Client: The target is a cyanovirin-N domain-containing protein from Penicillium, with this sequence: MYFNESACDFQLVQDSGGTTLKAICNNEEGAGVSSDILLDEYIGNLDGSFQWGGVNFSKDARNTRLTTEGPNHQVILHSELKNLSGDYVGDHLDLSPYITNTNGTLHFAHEDP

The starting binder is an antibody Fv: VH: QVQLVQSGAEVKKPGSSVKVSCKASGGSLRHLIISWVRQAPGQGLEWMGWIFRSNGTTNYAQKFQGRVIITADESSNTAYMELNSLKSEDTAVYYCAKEFIFPPPIPGGPQIVVLDIWGQGTMVTVSS VL: DIVLTQTPLSLPVSLGDQASISCRSSQSLVVSGGINFLHWYLQKPGQSPKLLIYKASNRASGVPDRFSGSGSGTDFTLKISRVEAEDLGVYFCSQSNFELPITFGAGTKLELK

Folding the sequences together gives this model.
């Protein structure tokens, strides 16, 4: 189940360690519990584009934000990312297929082939 | 789930060029890395290069540097591999494959890669 | 480039046999943390290759547990505990990380006697 179907109140928190996604996630008992996940553990920057399976995209990022878009209310990460030429270029990444809610806890999906 | 569908078989003369397409369905190529691998009849697999669709970055195997051009078109969700100055030894099945990239096991370390989804292959025959 | 040498190149078997395939690398494939960037693919007759084993010993999704990978550094082994008809084809070892050219072994054809 995609996390956007069982979680709400999405927020980003940015600090020196990177960008953390926070949400209120339904657990198996139907209660909403707080969970967070550090996006920099699986998202990097390859020449100004988000790289799933990379790390530390936040190091050379600015104006990082979330939107909810499209017919399935996909949760989209937006940022301006520094490319190899030193220019910041905009990119977006749909997080919905890459993050899951398991019993109130956010996890990265597709960690294994 | 992403699927990769390639263009049909081609017969070419020596000295000509071939351009093989690899169309993605079930997902966008935007943040995917697409590798190209060939296999001569009865032979092993030979990696040719990859493209990162989002920014067009390419990396070519040294054997093919100067002869291969890998491109992608976001509007058609298709990657392409063009091989120039064909010889009979270029007769092979050409595959596109999606890379699956693992985060580095240690910060700053190398990222491990596998080819998890493959196209069906495109036979290219070069004969005089 | 890293050269991978597979032995044997042809492995005739009867159904139900145990099979063992060797892959030797010209350079060590271990990275910090003991992780090896050595993988195995199976190409069944008339099909594209499919990922079988990654990081030396991990089975890809849907791969039966009769397949096992082992080894570290320069010497790696793929074992099939009981060969079934669907296991026939060509097995390739491969090394790949994002920073190096991907290379493959020459392949081992698993075929009926």
């Amino acid at each position: 189940m995609y996390f956007n179907e069982s979680a709400c109140d999405f927020q980003l928190v940015q600090d020196s360690g990177g960008t953390t996604l926070k949400a209120i996630c339904n657990n198996e008992e139907g209660a909403g519990v707080s969970s967070d996940i550090l996006l920099d553990e699986y998202i990097g920057n390859l020449d100004g584009s988000f790289q799933w399976g990379g790390v530390n995209f936040s190091k050379d990022a600015r104006n990082t934000r979330l939107t909810t878009e499209g017919p399935n209310h996909q949760v989209i990460l937006h940022s301006e990312l520094k490319n190899l030429s030193g220019d910041y270029v905009g990119d977006h990444l749909d997080l919905s297929p890459y993050i899951t809610n398991t019993n109130g806890t956010l996890h990265f999906a597709h960690e294994d082939p | 789930q992403v699927q990769l569908v390639q263009s049909g078989a081609e017969v070419k003369k020596p000295g000509s060029s071939v351009k093989v397409s690899c169309k993605a369905s079930g997902g966008s190529l935007r943040h995917l890395i697409i590798s190209w691998v060939r296999q001569a009849p009865g032979q092993g697999l030979e990696w040719m290069g990859w493209i990162f669709r989002s920014n067009g970055t390419t990396n070519y195997a040294q054997k093919f540097q100067g002869r291969v051009i890998i491109t992608a078109d976001e509007s058609s969700n298709t990657a392409y591999m063009e091989l120039n100055s064909l010889k009979s030894e270029d007769t092979a099945v050409y595959y596109c494959a999606k890379e699956f990239i693992f985060p580095p096991p240690i910060p700053g370390g190398p990222q491990i890669v596998v080819l998890d989804i493959w196209g069906q292959g495109t036979m290219v025959t070069v004969s005089s | 480039d890293i050269v991978l040498t597979q032995t044997p190149l042809s492995l005739p078997v009867s159904l139900g046999d145990q099979a063992s395939i060797s892959c030797r690398s010209s350079q060590s494939l271990v990275v910090s943390g003991g992780i090896n960037f050595l993988h195995w693919y199976l190409q069944k007759p008339g099909q594209s290759p499919k990922l079988l084993i990654y990081k030396a010993s991990n089975r890809a999704s849907g791969v039966p547990d009769r397949f096992s990978g082992s080894g570290s550094g320069t010497d790696f082994t793929l074992k099939i505990s009981r060969v079934e008809a669907e296991d026939l084809g060509v097995y390739f070892c491969s090394q790949s990380n994002f920073e190096l050219p991907i290379t493959f072994g020459a392949g081992t054809k698993l075929e009926l006697k």

How does it sit on the target?

Consultant: Every structure, and every gain, loss or lack of change in binding, is computed rather than measured. Numbering runs sequentially along each chain, not by an antibody scheme.

In heavy-chain CDR-H1, Arg30 forms a salt bridge with target Asp91, while His31 hydrogen bonds to it. CDR-H2 lies against target Leu46, Asp47 and Ser49. CDR-H3 reaches target Tyr42, Gly53, Val55 and the stretch from His110 to Pro113, whose end the light chain also holds.

Client: Explain briefly how light-chain p.Tyr54Ile changes binding.

Consultant: It is predicted to erode binding severely. This framework tyrosine hydrogen bonds to target Asp112 and rests against Pro113. Isoleucine has neither the hydroxyl nor the ring, which may explain the loss, but the mutant cannot be placed reliably on the target. The starting sequence remains the working design.

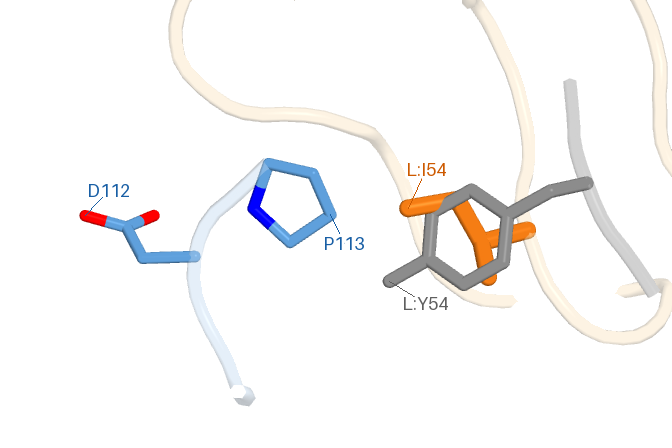
Light-chain p.Tyr54Ile beside target Asp112 and Pro113, with the old side chain gray, the new one orange and target residues blue. Here and below, any dashes link polar atoms that lie close in one sampled model; the text follows the consensus of the predictions, so the two can differ.

Client: What does heavy-chain p.Phe52Asn + p.Pro103Leu + p.Pro104Trp do to binding?

Consultant: It greatly weakens predicted binding and is set aside. Heavy-chain Phe52 lies against target Leu46 and Ser49, while Pro103 and Pro104 in CDR-H3 meet target Tyr42 and Val55 respectively. No trustworthy pose emerges afterward. Losing aromatic surface or loop-stiffening prolines could be responsible, but the effects cannot be separated.

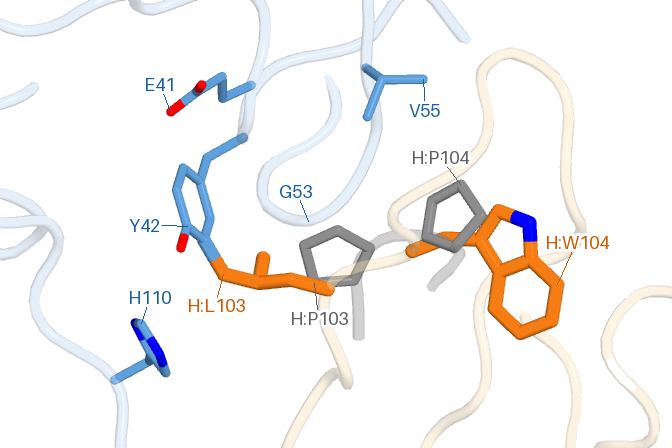
Heavy-chain p.Pro103Leu + p.Pro104Trp with target Glu41, Tyr42, Gly53, Val55 and His110.

Client: If heavy-chain p.His31Asn + p.Asn55Ser + p.Phe100Tyr were the only difference from the working design, would binding stay the same?

Consultant: No, it would be expected to fall sharply, so the working design stands. Heavy-chain His31 engages target Phe50 and Asp91 through Leu93, heavy-chain Asn55 hydrogen bonds to the target backbone at Leu46 and Asp47, and heavy-chain Phe100 lines target His110 through Pro113. Shorter side chains might miss their partners, and an added hydroxyl might fit poorly, but the new arrangement is too uncertain to tell.

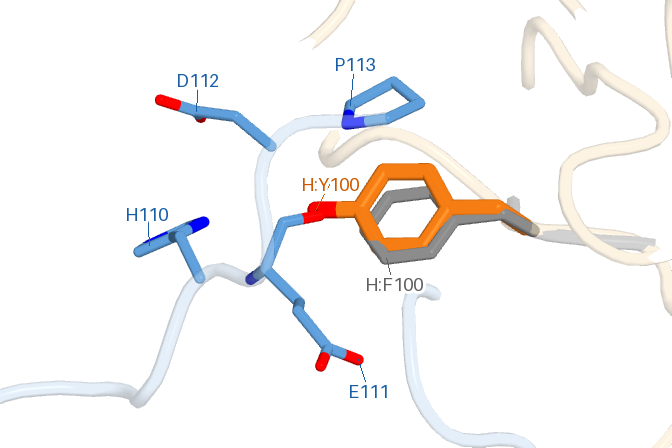
Heavy-chain p.Phe100Tyr with target His110, Glu111, Asp112 and Pro113.

Client: Does heavy-chain p.Ser54Arg + p.Ile101Pro + p.Asp116Tyr improve complementarity?

Consultant: No, modelled binding becomes far worse, and none is kept. Heavy-chain Ser54 hydrogen bonds to target Ser49. In CDR-H3, Ile101 grazes target Gln51 through Gly53, and Asp116 grazes target Pro113. Added bulk or a proline-constrained backbone could disturb this fit, though without a dependable pose the cause stays open.

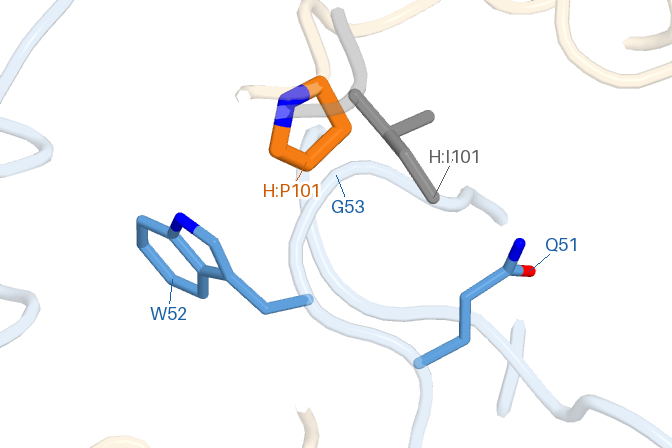
Heavy-chain p.Ile101Pro with target Gln51, Trp52 and Gly53.

Client: How does heavy-chain p.His31Pro change binding?

Consultant: It erodes predicted binding badly and is dropped. The histidine nestles against target Phe50, Asp91 and Leu93, hydrogen bonding to Asp91 and the His92 backbone. The mutant's contacts cannot be assigned with confidence, but proline cannot donate hydrogen bonds and may also distort CDR-H1.

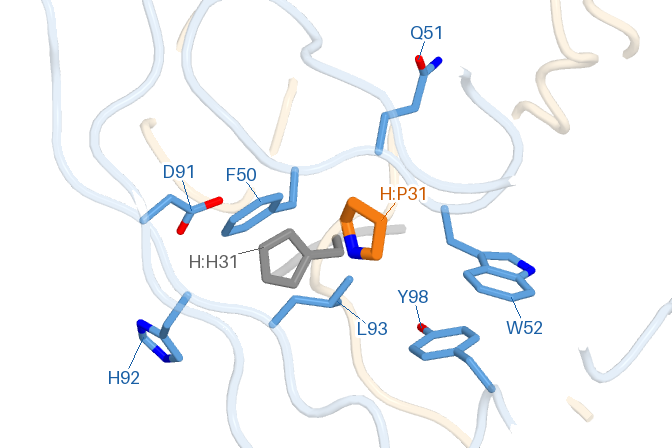
Heavy-chain p.His31Pro among target residues including Phe50, Asp91, His92 and Leu93.

Client: What does heavy-chain p.Leu32Glu do to binding?

Consultant: It strengthens predicted binding and enters the working design. The leucine in CDR-H1 has no consistent target contact, whereas glutamate hydrogen bonds to Tyr98 in a target helix. A carboxylate is a good acceptor for a tyrosine hydroxyl, so this plausibly contributes. Heavy-chain Arg30 also gains a hydrogen bond to the target's His92 backbone, and heavy-chain Asn55 now touches and hydrogen bonds to target Ser49.

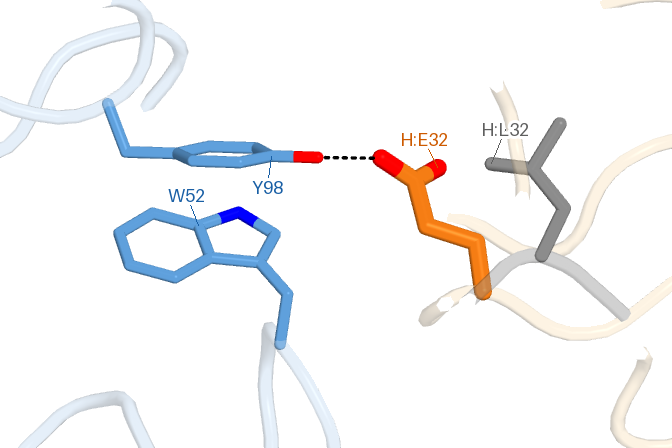
Heavy-chain p.Leu32Glu with target Trp52 and Tyr98.

Client: With heavy-chain p.Ser54Leu as the only further change, would binding remain the same?

Consultant: No, it is predicted to decrease, so serine stays. Its hydrogen bond to target Ser49 disappears, and leucine finds no lasting contact in exchange. Heavy-chain Asn55 also stops packing against that target serine, and CDR-H1 contacts shift. The position seems to suit a small polar side chain.

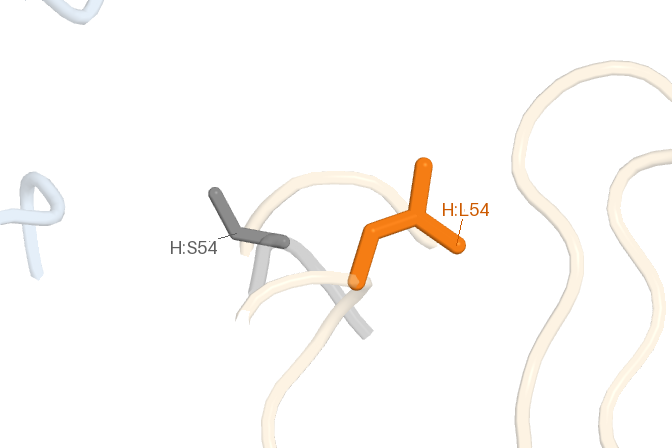
Heavy-chain p.Ser54Leu, with the old binder laid onto the new pose and no target residue close enough to draw.

Client: Does heavy-chain p.Phe52Val improve the fit at the interface?

Consultant: No, computed binding worsens greatly, and valine is rejected. In the working design, the phenylalanine spans target strand residues Leu46, Ser49 and Gln51, while valine reaches only Leu46. Hydrogen bonds from heavy-chain Arg30, Glu32 and Asn55 to the target's His92 backbone, Tyr98 and Ser49 respectively also vanish. The short, branched side chain may change how the neighboring loops sit.

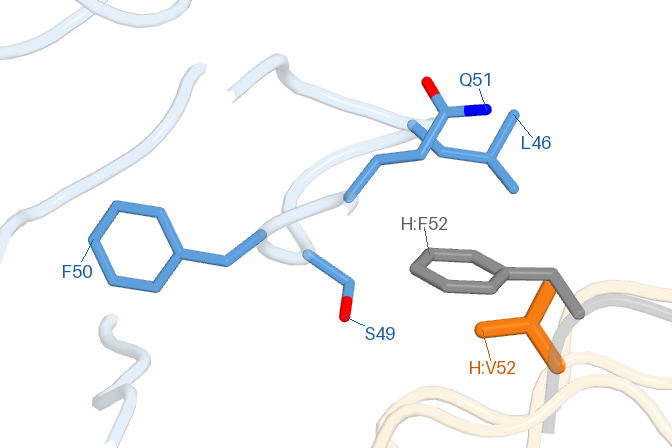
Heavy-chain p.Phe52Val with target Leu46, Ser49, Phe50 and Gln51.

Client: Briefly, how does heavy-chain p.His31Tyr change binding?

Consultant: It erodes modelled binding, so histidine remains. Tyrosine keeps the packing against target Phe50 and Leu93 and the hydrogen bond to the His92 backbone. It even adds packing against target His92 and a backbone-to-backbone hydrogen bond with Trp52. However, the bond to target Asp91 is lost, as is the one between heavy-chain Glu32 and target Tyr98. Those polar links appear to outweigh the added contact.

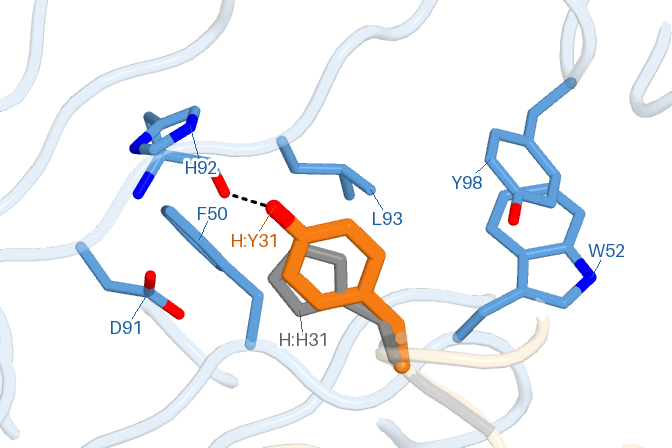
Heavy-chain p.His31Tyr with target Phe50, Trp52, Asp91, His92, Leu93 and Tyr98.

Client: What does heavy-chain p.Thr57Val do to binding?

Consultant: Nothing notable; predicted binding holds about steady, and the mutation is not adopted. This CDR-H2 threonine hydrogen bonds to target Asp47, whereas the similarly shaped valine simply rests against it. Heavy-chain Asn55 also loses its hydrogen bond to target Ser49. Neither bond seems essential.

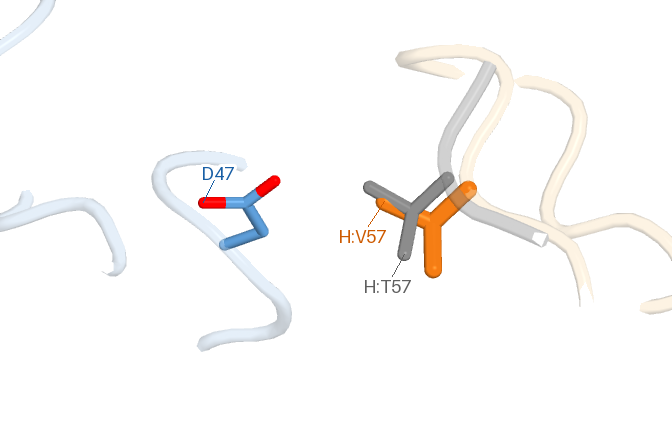
Heavy-chain p.Thr57Val beside target Asp47.

Client: If light-chain p.Ser61Tyr were the only difference, would binding remain the same?

Consultant: Yes, it is expected to stay about the same, so serine is retained. Either residue at this CDR-L2 position makes a backbone-to-backbone hydrogen bond with target Pro113, which probably explains the tolerance. Heavy-chain Asn55 loses its contacts with target Ser49 at no evident cost.

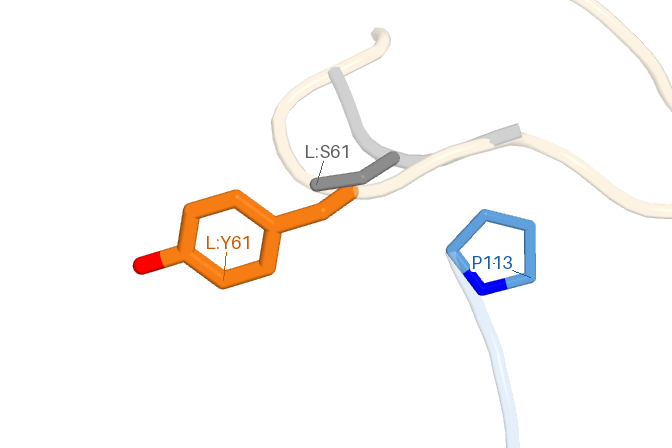
Light-chain p.Ser61Tyr beside target Pro113.

Client: Does light-chain p.Ala60Ser improve complementarity?

Consultant: No, predicted binding is essentially unchanged, and the working design keeps alanine. Both residues only brush target Pro113 from CDR-L2, so the added hydroxyl apparently finds nothing useful to do.

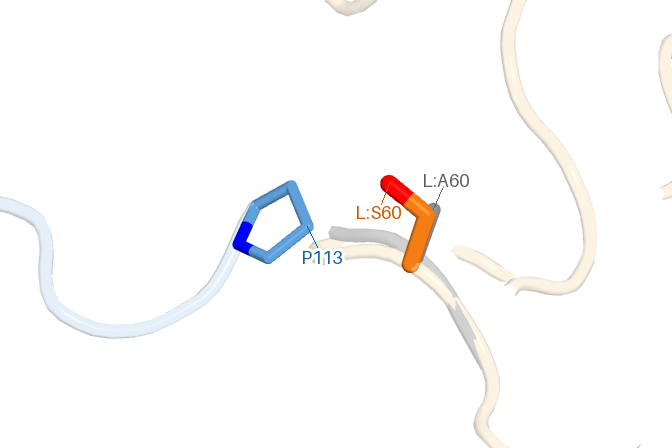
Light-chain p.Ala60Ser beside target Pro113.

Client: Explain briefly how heavy-chain p.Thr57Lys changes binding.

Consultant: It boosts predicted binding and is carried forward. The hydrogen bond to target Asp47 gives way to a salt bridge, and the lysine also lies against target Leu46, as light-chain Phe98 now does. Heavy-chain Phe52 loses its packing against target Gln51, and heavy-chain Asn55 its hydrogen bond to target Ser49. Since threonine and valine fare alike, lysine's charge and reach are the likely advantages.

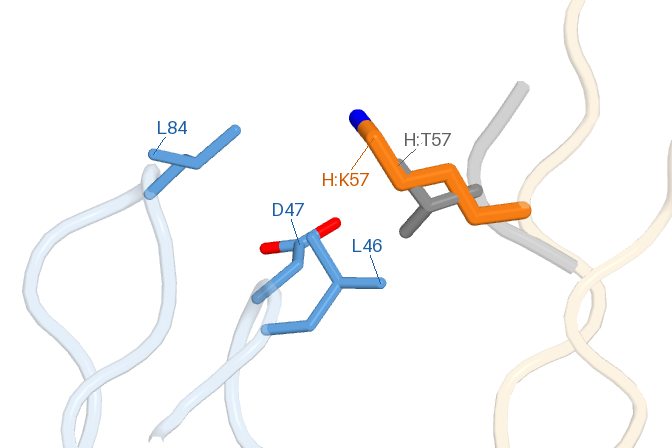
Heavy-chain p.Thr57Lys with target Leu46, Asp47 and Leu84.

Client: What does heavy-chain p.Phe52Leu + p.Arg53Pro + p.Ile101Leu do to binding?

Consultant: It strengthens computed binding, and all three join the working design. Heavy-chain Leu52 still touches target Leu46 but gives up Ser49. Neither arginine nor proline at heavy-chain position 53 contacts the target consistently. At heavy-chain position 101, packing moves from target Gly53 to Gln51. These contacts do not clearly explain the gain, and no single mutation can take the credit. Valine at heavy-chain position 52 also touches only Leu46, so that smaller footprint alone cannot account for its poor result.

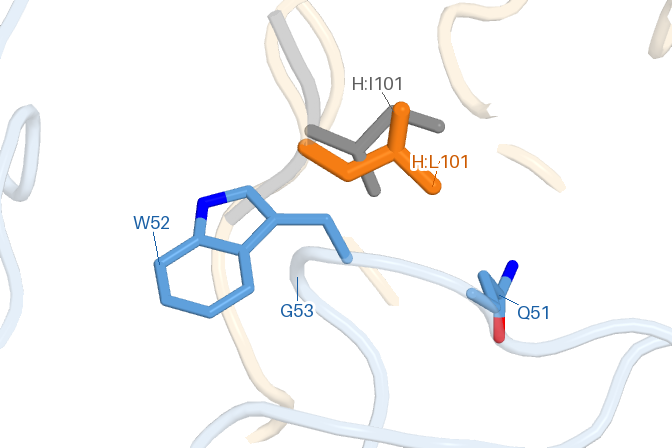
Heavy-chain p.Ile101Leu with target Gln51, Trp52 and Gly53.

Client: Which design comes out best overall?

Consultant: The one carrying heavy-chain p.Leu32Glu + p.Phe52Leu + p.Arg53Pro + p.Thr57Lys + p.Ile101Leu, with the light chain unchanged. It is predicted to bind far better than the starting design, and its interface is modelled with confidence. Its sequence is: VH: QVQLVQSGAEVKKPGSSVKVSCKASGGSLRHEIISWVRQAPGQGLEWMGWILPSNGKTNYAQKFQGRVIITADESSNTAYMELNSLKSEDTAVYYCAKEFLFPPPIPGGPQIVVLDIWGQGTMVTVSS VL: DIVLTQTPLSLPVSLGDQASISCRSSQSLVVSGGINFLHWYLQKPGQSPKLLIYKASNRASGVPDRFSGSGSGTDFTLKISRVEAEDLGVYFCSQSNFELPITFGAGTKLELK

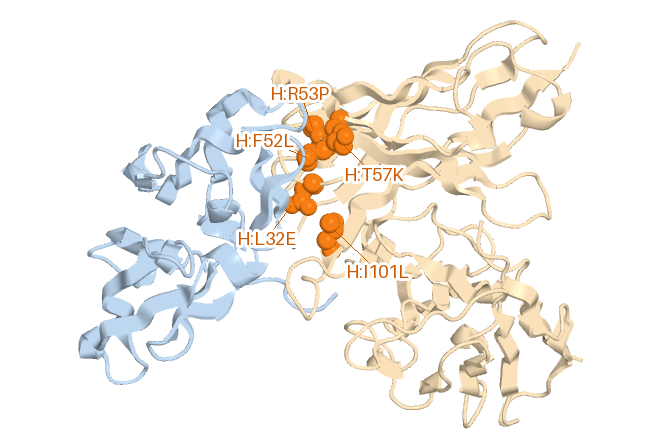
The whole final complex, with the target pale blue, the binder pale orange and side chains that differ from the start as orange spheres.

Client: What does this target want from a binder?

Consultant: The predictions favor matched polar partners on the heavy chain: Arg30 and His31 for target Asp91, an acceptor such as Glu32 for target Tyr98, a small hydroxyl at Ser54 for target Ser49, and a long, positive Lys57 for target Asp47.

Nonpolar packing completes the favored interface. Heavy-chain Leu52 and Leu101 cover target Leu46 and Gln51, though they are supported only as a set with heavy-chain Pro53. Heavy-chain Phe100 and Phe102 and light-chain Tyr54 gather aromatic rings around target Pro113, with only the tyrosine tested alone.

The predictions argue against proline or tyrosine at heavy-chain position 31, valine at 52, leucine at 54, and isoleucine at light-chain position 54. Replacing heavy-chain Pro103 and Pro104 also looks risky, although that evidence comes from a combined change. Light-chain positions 60 and 61 tolerate the substitutions tried but gain nothing, so the better prospects appear to be side chains that can reach a complementary target group while leaving the main contacts intact.